# Substitutions in a minibinder designed against ribosomal protein eS1y

The target was small ribosomal subunit protein eS1y from Vitis vinifera.

Target sequence: AVGKNKRISKGKKGGKKKAADPFAKKDWYDIKAPSIFSVRNVGKTLVSRTQGTKIASEGLKHRVFEISLADLQNDEDHAYRKIRLRAEDVQGKNVLTNFWGMDFTTDKLRSLVRKWQTLIEAHVDVKTTDNYTLRMFCIAFTKKRQNQNKKTSYAQSSQIRQIRRKMREIMTTQAASCDLKELVRKFIPEMIGREIEKATSSIYPLQNVFIRKVKILKAPKFDLGKLMEACSW

Starting binder sequence: EESFYFRLKGGYSARIFRWKNSNGKKYKYFIPIMDKKGKVYQKNVSSKRRLSLRRLLRIARRIVKEVQ

Predicted starting complex, target first:
């Protein structure tokens, strides 16, 4: 490719040059996020140009990109969540992606774990109405009661079991009642975590209730129409 | 828009592309890196402020350190 290039070398001299430009046969494609996110063009990815029997679009399919939710929403309040997007199709110089998972940054997780509280986790495997099978992981922490003098806020084992049961119930209900697109809309403002916090407050008050991780276990057969609908291209 | 090519220690080659988010609020950079065997590593970088070429090279060198 022809373009403006500058070289910076660290001053050692021996012989003359001669390596071919390592990027000569590469091309850049734009990564397009699903329309549920505020920012649609989220980065670039490199692929070998179509040449001979090698097709550029085949080299791009099923690549997974990990992008901060802060960059997807143009809002730094979301910087603790990372979104995985998987390339499903190529149209022109655009790589169309779909939601492929979500996780917290390590720093966020460390900041949540503190002494003198009970950490409660639950996970469910659930199928959306459009046949995505996914695993959702919820995390929650006990909260000090108003006017509590003692240092610790530990839940009893029976309370923990009741809370986990409720966490699983709510995650299952919320995910099974909608398609993947609408489920991701619920993840962004943490709607499921807020519902869990409300539903469990009579058992033990909780704080920092989040869906901390989502894994796509099984996707339905690729359907361009469904991809376009989910991405609103 | 504009790109810069660099040779890095250990036989790595890097390019740095600058482009702007379609919303116009952040500076965006794309840093593909290739080792001497042709394996590609790449990173997309977002920043509220314009990053100097020197800072972008520092990022590229950190990527090389991480993959070694």
């Amino acid at each position: 490719a022809v373009g403006k290039n500058k070289r910076i070398s660290k001053g050692k001299k021996g012989g003359k040059k001669k390596a071919a430009d390592p990027f000569a046969k590469k091309d850049w494609y734009d990564i397009k996020a699903p329309s549920i996110f505020s920012v649609r063009n989220v980065g670039k990815t490199l692929v070998s140009r179509t040449q001979g029997t090698k097709i550029a679009s085949e080299g791009l399919k099923h690549r997974v990109f990990e992008i901060s939710l802060a960059d997807l929403q143009n809002d730094e309040d979301h910087a603790y969540r990372k979104i995985r997007l998987r390339a499903e199709d190529v149209q022109g110089k655009n790589v169309l992606t779909n939601f492929w998972g979500m996780d917290f940054t390590t720093d966020k997780l460390r900041s949540l774990v503190r002494k003198w509280q009970t950490l409660i986790e639950a996970h469910v495997d659930v199928k959306t109405t459009d046949n995505y099978t996914l695993r959702m992981f919820c995390i929650a922490f006990t909260k000090k009661r108003q006017n509590q003098n003692k240092k610790t806020s530990y839940a009893q084992s029976s309370q923990i079991r009741q809370i986990r049961r409720k966490m699983r119930e709510i995650m299952t209900t919320q995910a099974a009642s909608c398609d993947l697109k609408e489920l991701v809309r619920k993840f962004i403002p943490e709607m499921i975590g807020r519902e869990i916090e409300k539903a469990t407050s009579s058992i033990y008050p909780l704080q920092n209730v989040f869906i901390r991780k989502v894994k796509i276990l099984k996707a339905p057969k690729f359907d361009l129409g469904k991809l376009m609908e989910a991405c609103s291209w | 828009e504009e790109s810069f090519y660099f040779r890095l220690k250990g036989g790595y080659s890097a390019r740095i592309f600058r482009w702007k988010n379609s919303n116009g609020k952040k500076y965006k950079y794309f840093i593909p890196i290739m080792d001497k065997k042709g394996k590609v590593y790449q990173k997309n970088v977002s920043s509220k402020r314009r990053l100097s070429l020197r800072r972008l090279l520092r990022i590229a060198r950190r990527i090389v350190k991480e993959v070694q």

All structures and effects on binding were predicted computationally, and none was measured.

## Design 1

Binder Ser13, which lay on strand 2 and only grazed target Pro22 and Phe23, was changed to Val. The variant was predicted to be just as able to bind as the starting design, which remained the baseline. Valine rested against target Pro22, but the binder shifted and its Met34 lost that proline, so the changes may have cancelled.

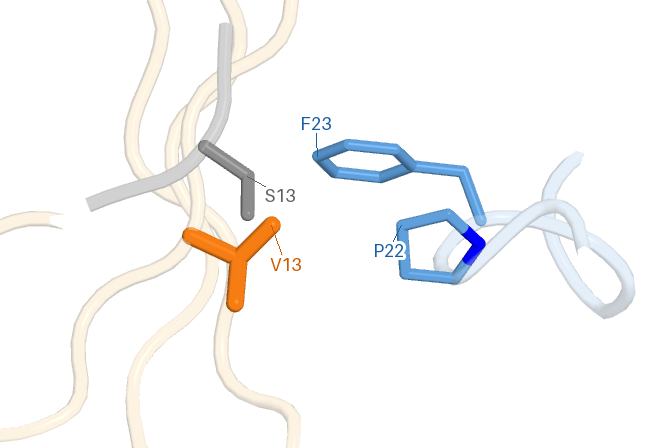
Binder Ser13 (gray) to Val (orange), with target Pro22 and Phe23 in blue. Each close-up shows one of several predicted models, with close polar atoms joined by dashes; the description keeps to bonds found in a majority of the models.

## Design 2

Two substitutions were made on binder strand 3, Lys28 to Met and Met34 to Ile. The lysine had brushed target Val42 and Asp71, and the methionine had contacted target Pro22, Phe23 and Lys26. Given both, the variant was expected to surpass the baseline in binding, and both were carried forward. Ile34 kept the same partners, Met28 only skimmed target Val42, and binder Asn21 gained a hydrogen bond to target Asn74. The stiffer, branched isoleucine may have suited its largely nonpolar patch, although neither substitution was tested alone.

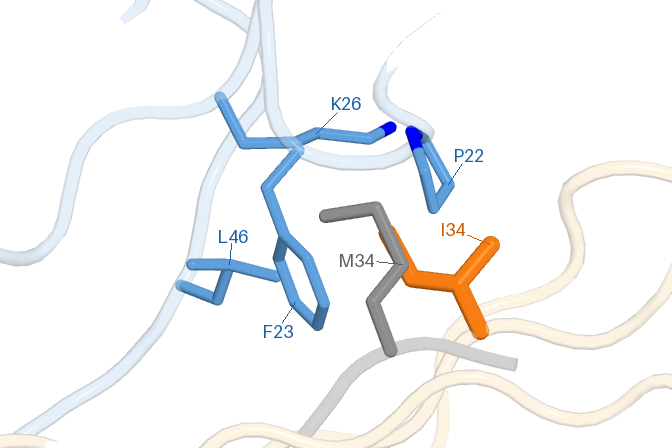
Binder Met34 to Ile, with target Pro22, Phe23, Lys26 and Leu46.

## Design 3

This design changed binder Phe17 to Leu on strand 2, and Asn23 to Gly and Lys26 to Arg in the following loop. Phe17 had touched target Trp28, Asn23 had touched target Asn74, and Lys26 had formed salt bridges with target Asp71 and Glu76. Together they left predicted binding essentially unmoved and were not kept. Leucine met target Trp28 and Lys44, and arginine kept both bridges, perhaps cushioning glycine's near loss of contact.

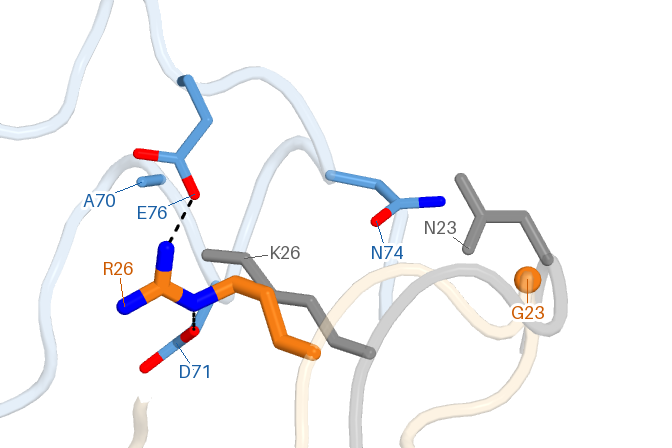
Binder Lys26 to Arg and Asn23 to Gly, with target Asp71, Asn74 and Glu76.

## Design 4

Binder Ser13 to Ala, Lys26 to Arg and Gln42 to Glu were combined. Ser13 had contacted target Pro22, and Lys26 the acidic pair. Gln42, on strand 4, had hydrogen-bonded to target Thr45 and the Leu46 backbone. Modelled binding was preserved, and the baseline stood. The replacements retained these interactions, which probably explained the tolerance.

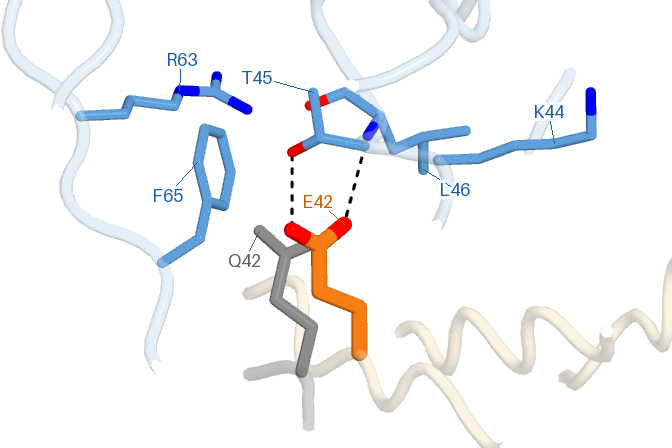
Binder Gln42 to Glu, with target Thr45, Leu46 and Arg63.

## Design 5

Binder Lys26, the partner of target Asp71 and Glu76, was changed to Arg alone. Against the baseline, this was predicted to give a poorer binder, and it was dropped. Arginine kept both salt bridges and reached target Ala70, but the binder moved, and its Trp19 and Phe30 lost target Gly43 and Lys44, respectively. The cost may have come from that displacement.

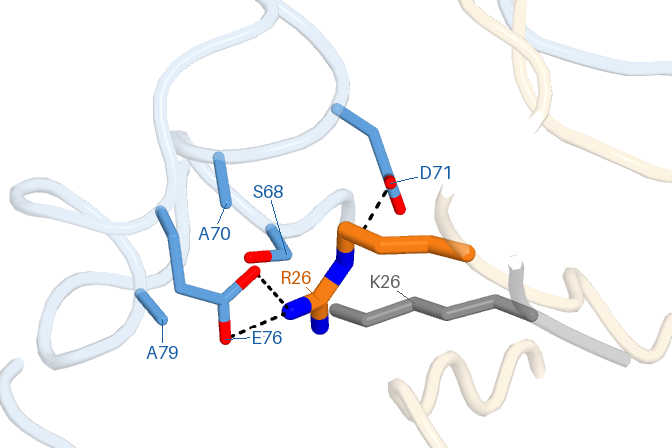
Binder Lys26 to Arg, with target Ala70, Asp71 and Glu76.

## Design 6

The binder received Ser13 to Val, Gly38 to Asp on strand 4, and Leu57 to Lys in the helix. Ser13 had lain against target Pro22, Gly38 had scarcely reached target Lys26, and Leu57 had no lasting target contact. Swapping in all three was expected to make a stronger binder, and this became the baseline. Val13 stayed on the proline, Lys57 remained outside the interface, and Asp38 formed a salt bridge with target Lys26. That charge pairing was a plausible contributor, but it was not isolated.

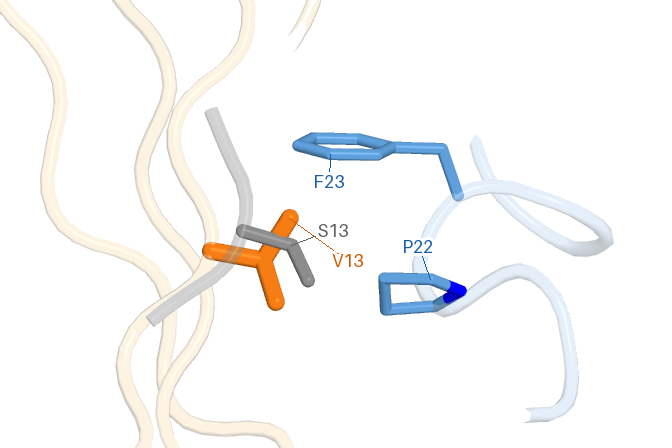
Binder Ser13 to Val, with target Pro22 and Phe23.

## Design 7

Two binder positions were reverted, Met28 to Lys and Asp38 to Gly. Met28 had by now settled against target Asp71, and Asp38 had paired with target Lys26. The variant was predicted to be about as able to bind, and the baseline was retained. Lys28 made only glancing contacts and Gly38 none that persisted, suggesting that the salt bridge was dispensable in this combination.

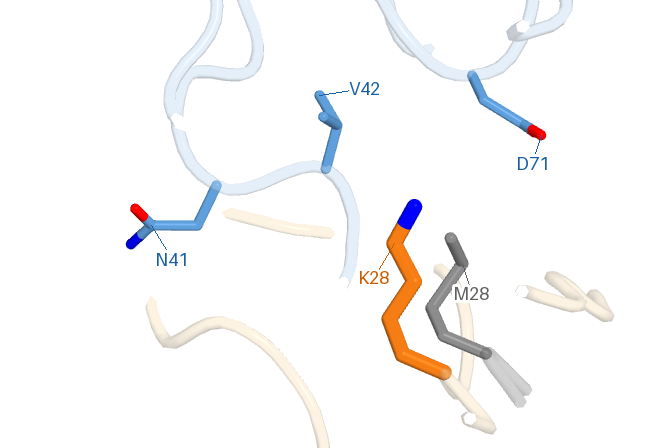
Binder Met28 to Lys, with target Asn41, Val42 and Asp71.

## Design 8

Binder Tyr5 to Ser, Asn21 to His and Leu53 to Ser were introduced together. Tyr5 on strand 1 had touched target Phe23, loop residue Asn21 had hydrogen-bonded to target Asn74, and helical Leu53 had lain outside the interface. The variant was expected to equal the baseline in binding and was not adopted. His21 contacted target Val39, Asp71 and Asn74 and hydrogen-bonded to the Asp71 backbone, possibly offsetting the lost tyrosine contact.

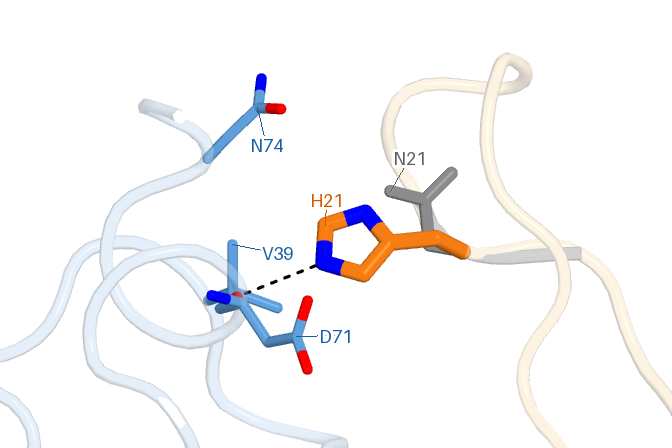
Binder Asn21 to His, with target Val39, Asp71 and Asn74.

## Design 9

Binder Lys26, still bridging target Asp71 and Glu76, was changed to Arg on the newer baseline. This pushed computed binding neither up nor down, and lysine stayed. Arginine made the same contacts as in design 5, so those contacts did not explain the differing outcomes.

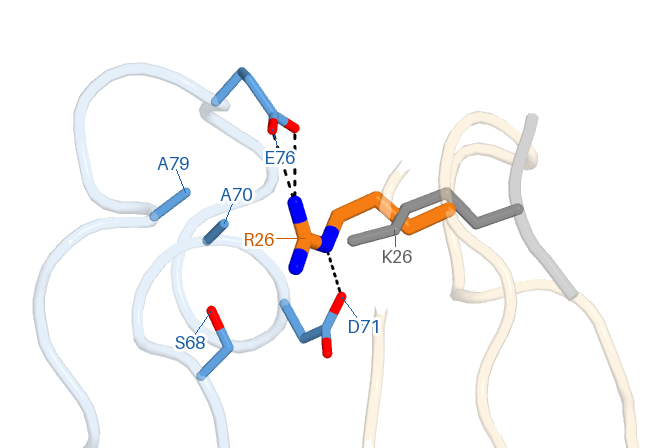
Binder Lys26 to Arg, with target Ala70, Asp71 and Glu76.

## Design 10

Binder Asn23, a loop residue resting against target Asn74, was changed to Gly alone. Predicted binding was severely impaired, and the substitution was discarded. Glycine made no stable target contact, and the binder adopted a different pose. Added flexibility may have unsettled the loop, although the tolerance seen in design 3 implied a dependence on the surrounding sequence.

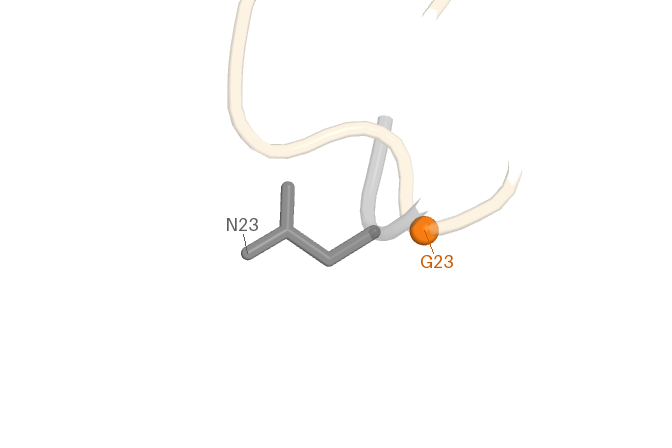
Binder Asn23 to Gly, with the previous binder superimposed on the new pose.

## Design 11

This design combined binder Phe6 to Thr, Met28 to His and Asn44 to Asp. Phe6 on strand 1 had lacked a regular target partner, and Met28 had touched target Asp71. Asn44 on strand 4 had contacted target Gly43 and hydrogen-bonded to the target Lys44 backbone. Against the baseline, binding was predicted to be unchanged, and none was kept. Thr6 hydrogen-bonded to target Asn5, His28 grazed target Val42 and Gly43, and Asp44 met target Ile67. The shifted binder apparently traded old contacts for comparable ones.

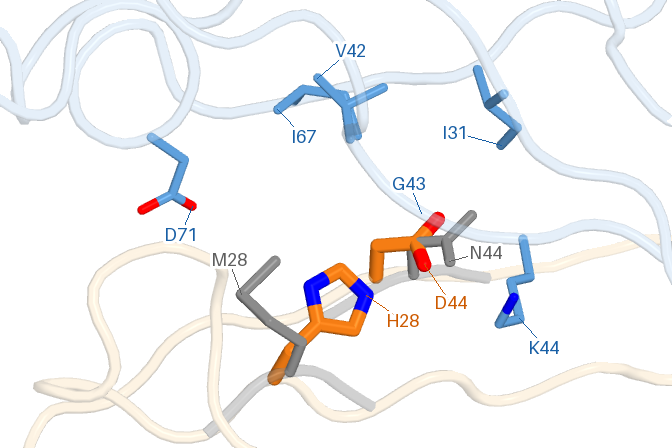
Binder Asn44 to Asp and Met28 to His, with target Val42, Gly43, Lys44, Ile67 and Asp71.

## Design 12

Binder Gln42, which hydrogen-bonded to target Thr45 and the Leu46 backbone, was changed to Phe. Swapping in the ring was expected to make a far weaker binder, and glutamine was retained. Phenylalanine lay against target Thr45 and Phe65, but its side chain could form neither hydrogen bond. Nonpolar contact seemingly could not replace polar pairing along this target strand.

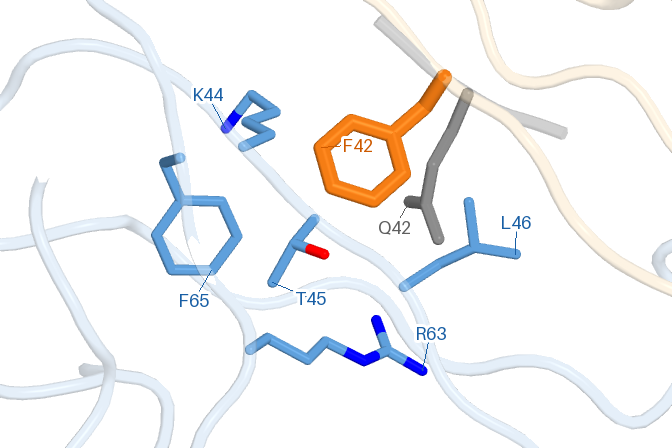
Binder Gln42 to Phe, with target Thr45, Leu46 and Phe65.

## Design 13

Binder Lys48, a loop residue lying against target Glu76, was changed to Leu. The variant was predicted to be slightly better able to bind and became the baseline. Leucine kept the same neighbor as the pose shifted. Because the lysine had formed no salt bridge there, its charge was probably contributing little.

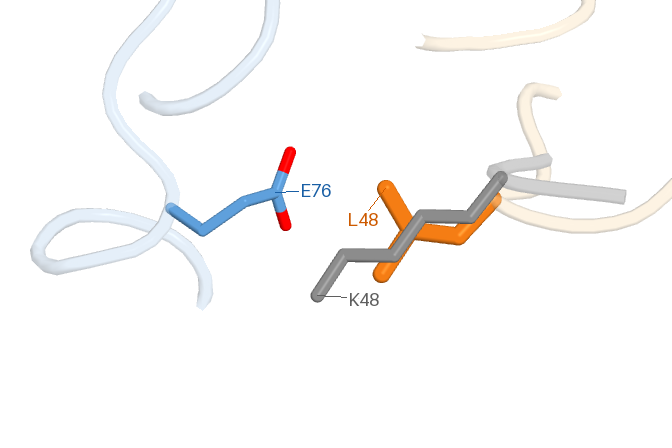
Binder Lys48 to Leu, with target Glu76.

## Design 14

Binder Phe17, in contact with target Trp28 and Lys44, was changed to Leu alone. The variant was expected to match the baseline in binding, and phenylalanine stayed. Leucine reached both partners, suggesting that hydrophobic bulk sufficed without an aromatic ring.

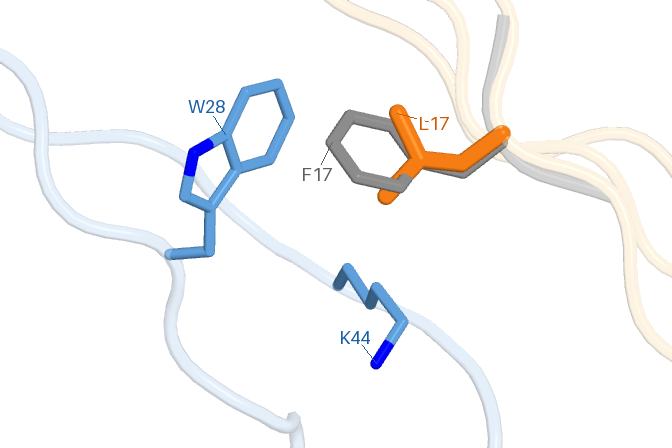
Binder Phe17 to Leu, with target Trp28 and Lys44.

## Design 15

Binder Val13 to Ala, Met28 to Arg and Leu48 to Lys replaced residues touching target Pro22, Asp71 and Glu76, respectively. The set pushed predicted binding downward and was rejected. Each position kept its partner, with arginine hydrogen-bonding to the target Asp71 backbone. However, binder Phe17 lost target Trp28, and binder Asn21 and Ser22 lost their hydrogen bonds to target Asn74. These losses may have mattered, but no single substitution could be blamed.

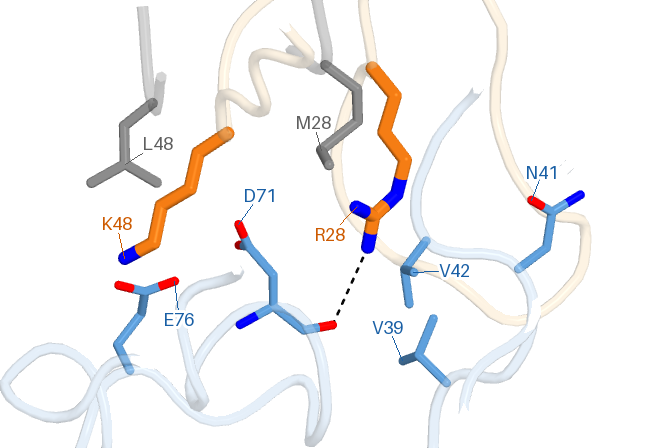
Binder Met28 to Arg and Leu48 to Lys, with target Val42, Asp71 and Glu76.

## Design 16

Binder Val13 to Ala, Phe30 to Leu and Gln42 to Glu were combined. Val13 had touched target Pro22, Phe30 on strand 3 had spanned target Lys44, Thr45 and Leu46, and Gln42 had hydrogen-bonded to the latter two. Modelled binding was impaired, and the baseline stood. Glutamate kept the hydrogen bonds and added a salt bridge to target Arg63, but Ala13 only brushed the proline and Leu30 lost target Leu46. Since design 4 tolerated Ala13 and Glu42, the missing ring was the likeliest cause, although that comparison involved an earlier baseline.

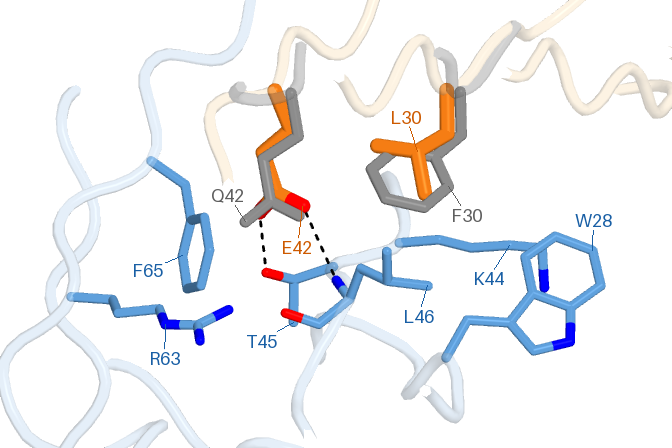
Binder Gln42 to Glu and Phe30 to Leu, with target Lys44, Thr45, Leu46 and Arg63.

## Final design and target preferences

Design 13 was the best overall, with a confidently modelled interface and far better predicted binding than the start. It carried Ser13 to Val, Lys28 to Met, Met34 to Ile, Gly38 to Asp, Lys48 to Leu and Leu57 to Lys.

Final binder sequence: EESFYFRLKGGYVARIFRWKNSNGKKYMYFIPIIDKKDKVYQKNVSSLRRLSLRRLKRIARRIVKEVQ

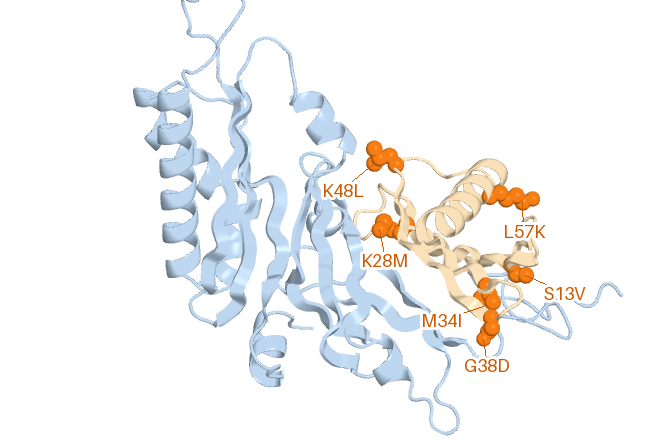
The final complex, with the target pale blue, the binder pale orange and the substituted side chains as orange spheres.

The predictions favored a largely hydrophobic sheet face, with binder Val13 and Ile34 at target Pro22, Phe or Leu at binder position 17 against target Trp28, and binder Phe30 across target Lys44 to Leu46. Beside this face, they favored a hydrogen-bonding side chain at binder position 42, a polar loop at binder positions 21 to 23 facing target Asn74, and binder Lys26 between target Asp71 and Glu76. Leucine was slightly preferred to lysine at binder position 48.

Among binder substitutions, the predictions argued most strongly against Phe at 42 and against Gly at 23 as a lone change. Arg at 26 offered no gain and could be costly, while Leu at 30 was disfavored with less certainty.